The target was a TerB family tellurite resistance protein from Flavobacteriaceae.

Target sequence: MENTALNTTLFENLGKVFYAIANADRNLHENEIARLKAEIEKYWKPIFAEAPYSMAYYIWHAFERCRSNKLAADKAFEEFALYFEQEPGPFTAEIRQLILDTANAIAAAYADKNKSELILLAKLQLLLK

Starting antibody Fv: VH: QVQLVQSGAEVKKPGASVKVSCKASGYSYTFNLIHWVRQAPGQGLEWIGKINLESGKAHFNQKFEDRATLTVDRSTSTVYMELSSLRSEDTAVYYCAKQSLTSLGYWGQGTTVTVSS VL: DIQMTQSPSSLSASVGDRVTITCRTSGNVDIYLAWYQQKPGKAPKLLIYNVKRLRDAVPSRFSGSGSGTDYTLTISSLQPEDFATYYCQHSGELPWTFGGGTKVEIK

The two are predicted to dock like this:
């Protein structure tokens, strides 16, 4: 019960950080959303296949809430960072690396990475080290 | 830090059963799946099955499904693997391992089971 | 069941050599492939997961590559502590299976 609630909060905060990367230049592209969907299916879903909930639902629910509220990318990043610092247990070395790989994949889906995306990716790498 | 400590070596006669324990300590939020893998002398690794520490749900390699039982004591975070109707080819080191992502990231020290007449 | 064919079964190499171990699978395992190192009398140790991701504290001389049914573990400059048996393993479906192993001996 509590582990289930903690896991869903993890995925909500993943939605926030992935939204922050995708929205770093205030221009959220369909290619970035499609890439995040592919990353979830391939790398994330198999890890949580026995969970009694859909991890993808919570990632997307948080992502879509950020998008429809037009939350600033740096604010969404800050909310993720606070969660990571307060609840470090879920963030094993392997999970931290997977978050970085997913964030880089989202940023690479857009034709030219801009400075805002590169800055947030660098901040994410420093945070998760 | 995740640690897995297994029970000691066993010597059994053909037809008997063996029950090996694996006590988990140190907590990981993301994965509560314990796998069992064996290694016959001079041989490779063979997957026996897995059990979810939270639900007690187990899955088995079909080769072992009629002889293997996995159970959990959640109060002590201990998993038990029982193998019945032992044969000489069941002589092996039996490992428990904890899943990390989709791989086996943490391993017990192994339990030698010897089956001889 | 997906069968894992590992080659070579053994090899002997000198310190500093580049060593390549291959793993061929009977069905597509996509990214769900791992490599383990096992030293005599010890449990296996996870080196590489998801084909190419190094486990924390694993030296950068180890690398993994491949896709579909053909996968490779490479040691770019063999060190004396790399004497061990190496196993590939898939987790693409149940049951999980391991390759037959490659024993690496250092001259």

All structures and shifts in binding described here were predicted, not measured.

The first variant changed Y to F at position H:29 and Y to G at position L:32 (H: and L: mark the binder's heavy and light chains, each numbered sequentially; target residues have no prefix). Bearing these substitutions, the binder was predicted to bind far less strongly. H:Y29 had rested on G89 and P90, while L:Y32 lay against P46 and hydrogen-bonded to the K42 backbone. The variant could not be placed reliably on the target, and neither change could be blamed alone. The starting design remained the baseline.

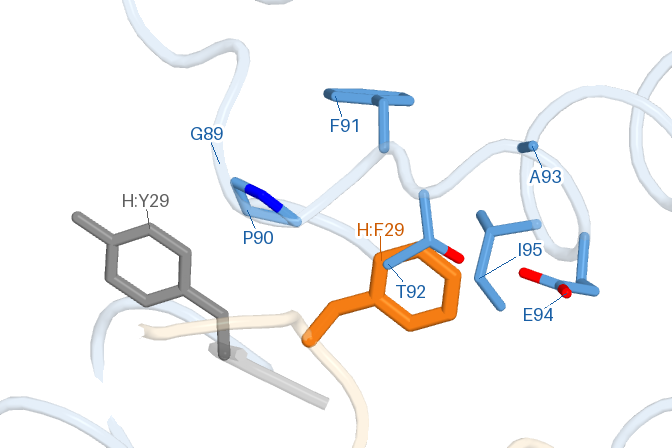
Y to F at H:29, overlaid on the earlier pose near G89 and P90, with the old side chain gray, the new one orange and target residues blue. In every panel, a dashed line is a polar contact in that particular model; the text follows the consensus of the predictions, so the two can differ.

Against the baseline, the variant with Y to R at position H:29 lost heavily on predicted affinity. No dependable pose emerged. G89 and P90 offered no countercharge, so a long, positive side chain may have been a poor match.

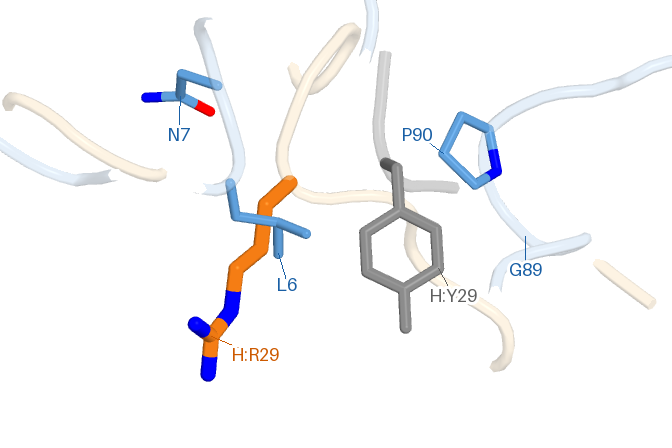
Y to R at H:29, with L6, N7, G89 and P90.

Changing L to G at position H:33, N to D at position H:52 and Y to F at position L:49 sharply reduced computed binding. H:L33 had grazed E50, H:N52 had hydrogen-bonded to it, and L:Y49 had leaned on E94. An aspartate facing E50 could have been repelled, but with three changes and an uncertain pose, that was only a guess.

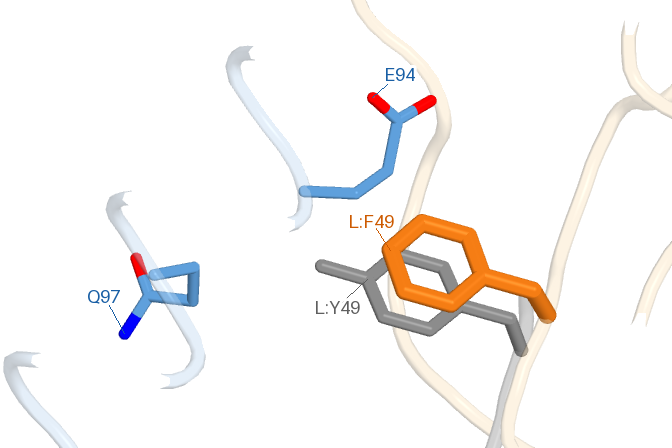
Y to F at L:49, with E94 and Q97.

The change of L to V at position H:101 greatly decreased predicted affinity. The leucine had nestled against I47, E94 and I95, and the variant found no convincing fit. Valine, though also hydrophobic, is shorter and branches nearer the backbone, so reach and shape probably mattered.

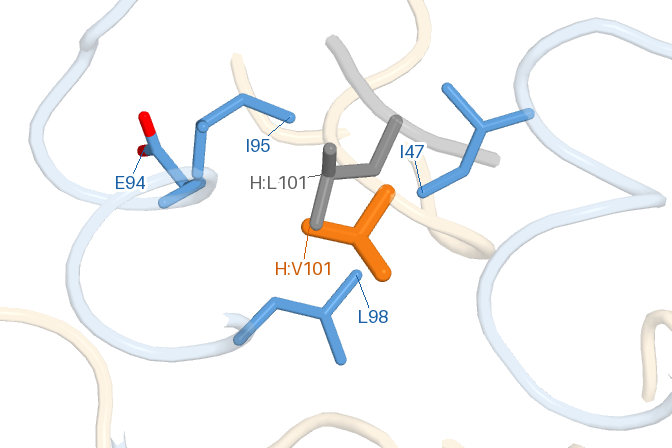
L to V at H:101, with I47, E94, I95 and L98.

Bearing N to Y at position H:32, L to I at position H:33 and S to R at position H:100, the binder was expected to bind much more weakly. H:N32 had made no lasting contact, and the other two only brushed E50 and E94, respectively. Those contacts did not explain the loss, and no trustworthy pose was available.

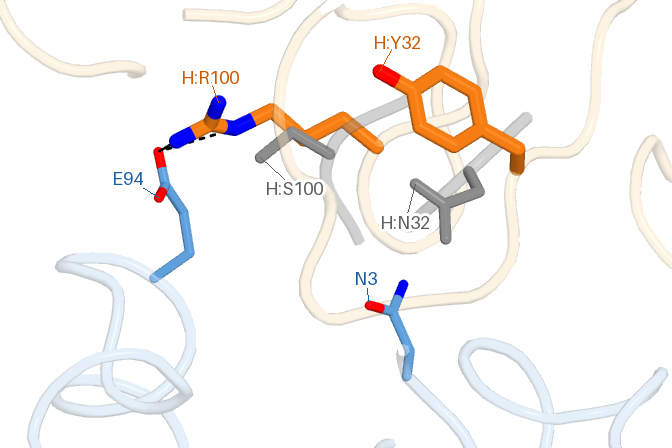
S to R at H:100 and N to Y at H:32, with N3 and E94.

The variant with F to G at position H:31 lost to the baseline on modelled affinity. The ring had covered I47, whereas glycine held no steady contact. The binder shifted: H:Y27 met G89 and H:T30 met I95, but H:T102 left P46. A hydrophobic side chain here apparently helped seat it.

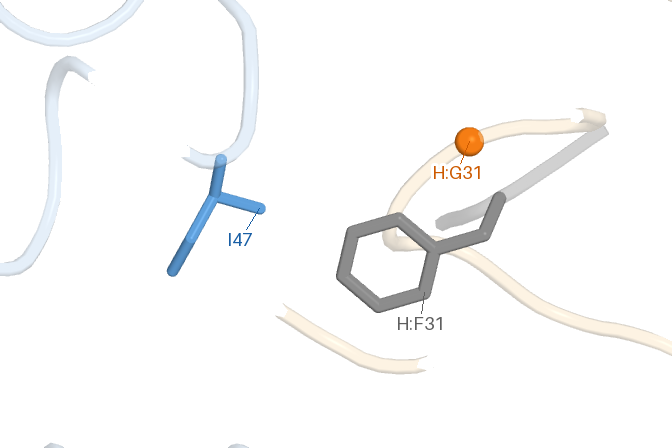
F to G at H:31, with I47.

Changing K to L at position H:50 and D to N at position L:30 cut predicted binding severely and left the pose unresolved. H:K50 had formed a salt bridge with E50, and L:D30 another with K42. Neutral replacements could sustain neither, though the costs need not have been equal.

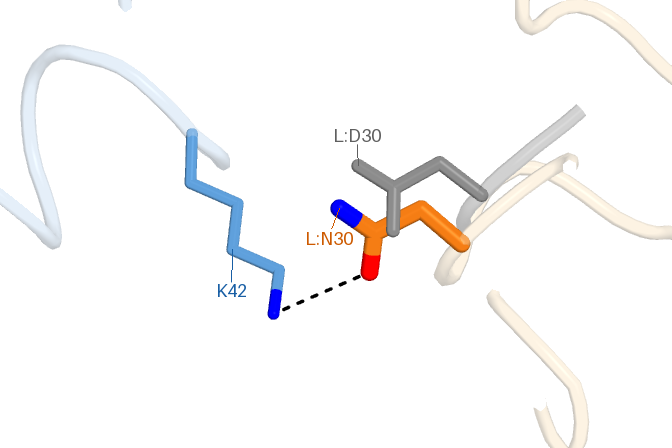
D to N at L:30, with K42.

Together, L to N at position H:101 and D to A at position L:56 greatly lowered computed affinity. Again no reliable complex formed. L:D56 had touched A93, but the earlier valine result made H:101 the likelier cause: polar asparagine would poorly replace leucine against I47 and I95.

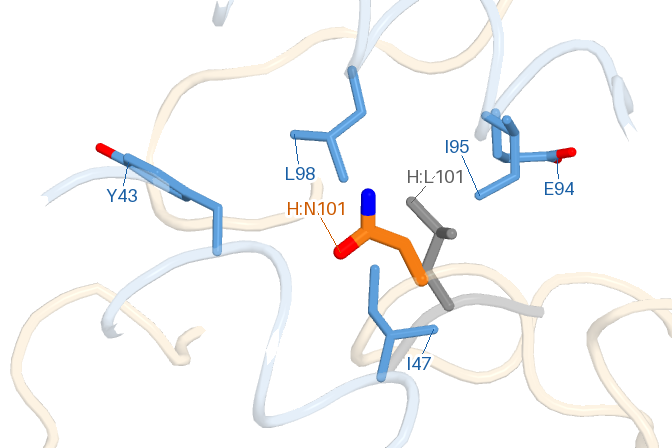
L to N at H:101, with Y43, I47, E94, I95 and L98.

With N to E at position H:32, Y to H at position L:49 and R to S at position L:53, the binder was predicted to bind far less strongly. Serine could not reproduce the salt bridge from L:R53 to D101, and histidine altered the ring beside E94. Either might have mattered, as might the added negative charge, but the pose was too uncertain to tell.

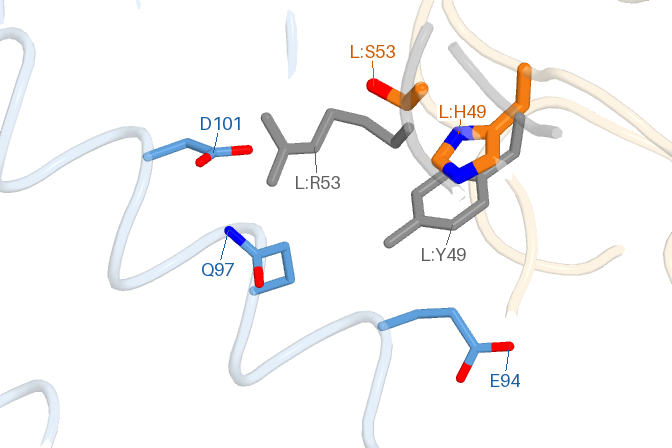
Y to H at L:49 and R to S at L:53, with E94, Q97 and D101.

Against the baseline, the variant with F to I at position H:31 won on predicted affinity and was carried forward. Phenylalanine had pressed on I47, while isoleucine only skimmed I47 and F48, so the contacts did not readily explain the gain. Read alongside the glycine result, it suggested that this spot suited a compact hydrophobic group.

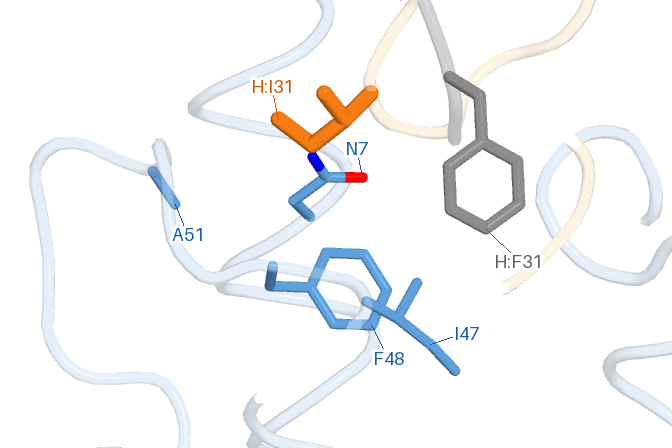
F to I at H:31, with N7, I47, F48 and A51.

Changing S to T at position H:28 and D to S at position L:30 left modelled binding about as it was, and the baseline stood. H:28 traded a faint contact with N3 for faint ones with L6, G89 and P90. L:S30 merely grazed K42, suggesting that the lost salt bridge was dispensable and, in hindsight, that losing H:K50 had been the costlier change.

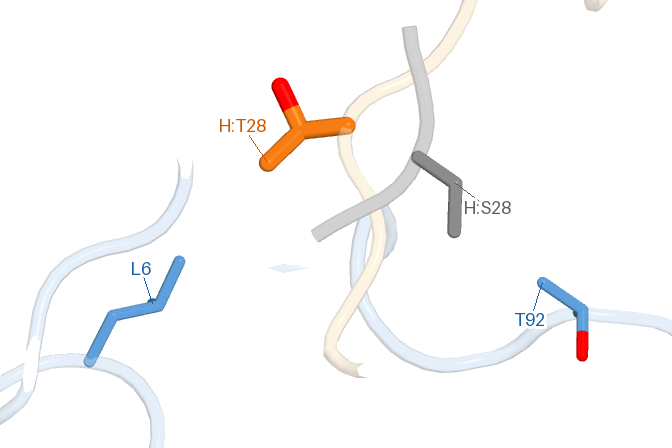
S to T at H:28, with L6 and T92.

The changes of Y to T at position H:29 and L to N at position H:33 increased predicted affinity, and both joined the baseline. H:T29 kept the contact tyrosine had by then made with L6, but released G89 and P90. H:N33 turned a glancing contact with E50 into a hydrogen bond, while H:K50 and H:N52 closed against E50 and H:E54 met P52. An amide plausibly suited that carboxylate better than leucine, although neither change was tested alone.

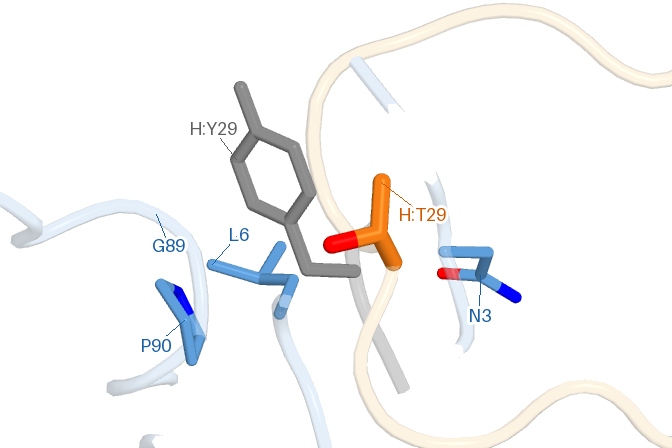
Y to T at H:29, with N3, L6, G89 and P90.

Bearing S to N at position H:100, the binder was computed to bind less strongly, so serine stayed. Serine had scarcely reached E94, whereas asparagine lay against it and formed a hydrogen bond. The contacts thus did not explain the loss. Perhaps the bond failed to repay the cost of stripping water from both groups.

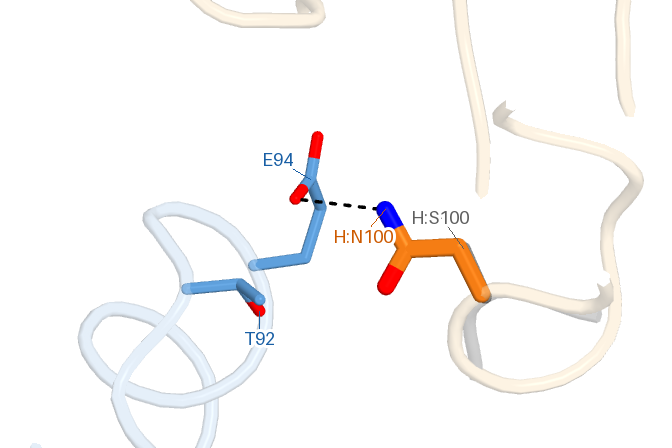
S to N at H:100, with T92 and E94.

The variant with T to I at position H:30, T to Y at position H:102 and Y to N at position L:32 won on predicted affinity and became the baseline. H:T30 had touched F48 and P90, with its backbone hydrogen-bonded to N7. Isoleucine lost that bond but spread across N7, L10, F11, F48 and I95, a largely hydrophobic patch. H:Y102 kept threonine's contacts with P46 and I47 and added a hydrogen bond to the Y43 backbone, while L:N32 let go of K42 and P46.

Elsewhere, H:K57 and H:H59 engaged E50, and packing was lost between H:K50 and E50, L:I31 and K42, and L:D56 and A93. The heavy-chain gains may have outweighed these losses, but the credit belonged to the whole set.

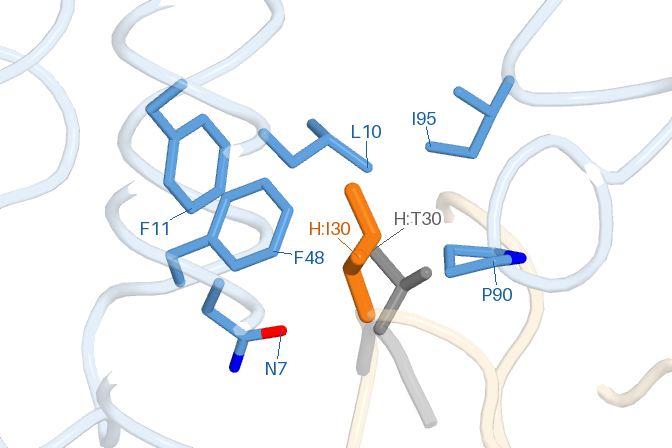
T to I at H:30, with N7, L10, F11, F48, P90 and I95.

Changing I to P at position H:30 and D to E at position L:56 boosted computed binding, and both were kept. Proline held on to L10, F48 and I95, gave up F11, and regained P90 and the backbone hydrogen bond to N7. H:E54 also gained a hydrogen bond to T4. Since L:56 only brushed A93 in either form, proline's rigid, nonpolar ring seemed the likelier contributor, though it was not isolated.

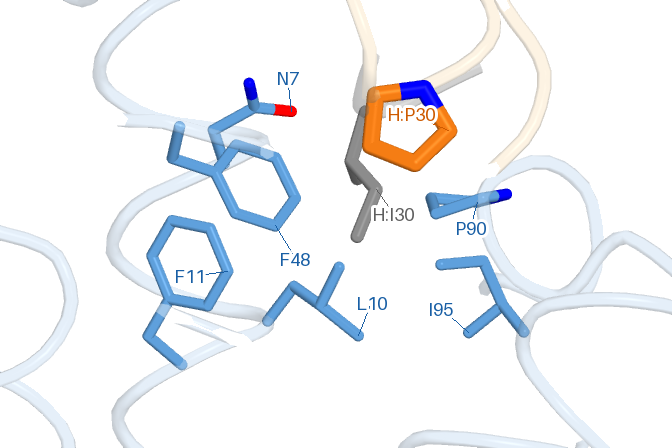
I to P at H:30, with N7, L10, F11, F48, P90 and I95.

Together, S to K at position H:28 and Y to S at position L:49 steeply decreased predicted affinity. No credible pose remained. H:S28 had lacked a steady partner, while L:Y49 had rested against E94. Removing that ring may have left a gap, though lysine could also have interfered.

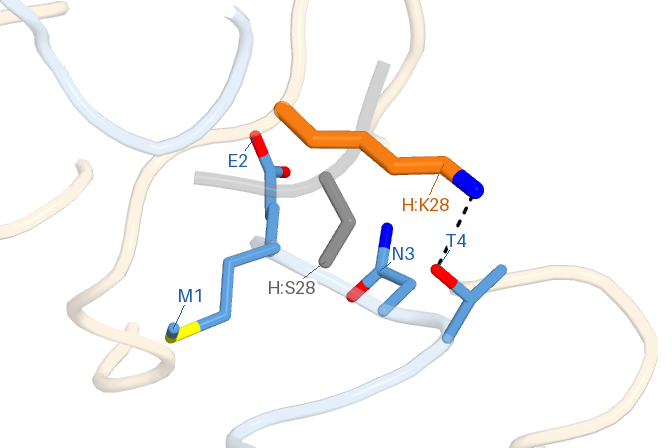
S to K at H:28, with M1, E2, N3 and T4.

Bearing Y to W at position H:102 and R to L at position L:53, the binder was expected to bind far less strongly, and its placement became uncertain. Tryptophan lacked the hydroxyl that had probably bonded to the Y43 backbone, and may have crowded P46 and I47. L:R53 had lain along Q97 and paired with D101, a charge pairing leucine could not supply.

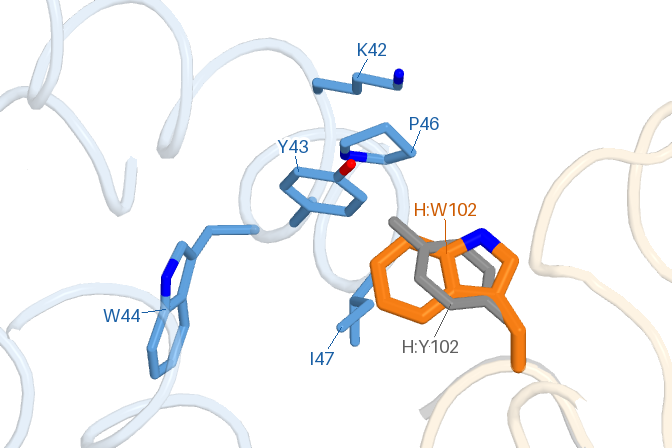
Y to W at H:102, overlaid on the earlier pose, with K42, Y43, W44, P46 and I47.

The best design carried H:T29, H:P30, H:I31, H:N33, H:Y102, L:N32 and L:E56. It had a confidently modelled interface and was predicted to bind far better than the start.

Final design: VH: QVQLVQSGAEVKKPGASVKVSCKASGYSTPINNIHWVRQAPGQGLEWIGKINLESGKAHFNQKFEDRATLTVDRSTSTVYMELSSLRSEDTAVYYCAKQSLYSLGYWGQGTTVTVSS VL: DIQMTQSPSSLSASVGDRVTITCRTSGNVDINLAWYQQKPGKAPKLLIYNVKRLREAVPSRFSGSGSGTDYTLTISSLQPEDFATYYCQHSGELPWTFGGGTKVEIK

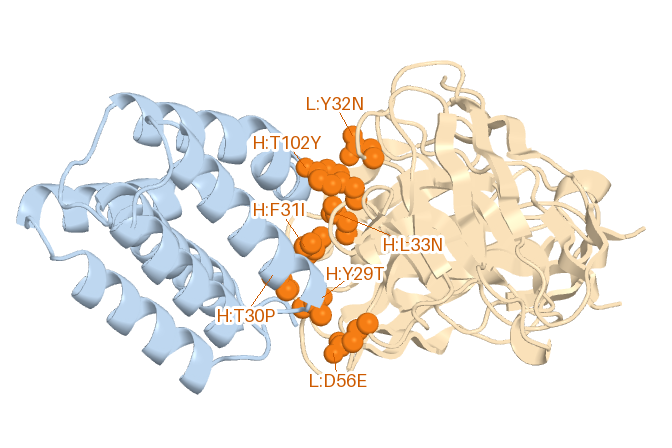
The whole final complex, with the target pale blue, the binder pale orange and side chains that differ from the start as orange spheres.

The predictions favored a well-fitted hydrophobic center: proline at H:30 against L10, F48, P90 and I95, isoleucine at H:31 against I47 and F48, and leucine at H:101 against I47 and E94. Beside these, tyrosine at H:102 covered P46 and I47 and bonded to the Y43 backbone. Around that center, they favored polar or positive partners for the target's acids: H:N33, H:K50 and H:H59 for E50; H:S100, L:Y49 and L:R55 for E94; and L:R53 for D101. The salt bridge to K42 appeared optional.

Single changes argued against arginine at H:29, glycine at H:31, asparagine at H:100 and valine at H:101. Combined changes warned, less specifically, against replacing H:K50, L:Y49 or L:R53, or putting an acid beside E50. Overall, the predictions favored matching shape and charge over simply adding contacts.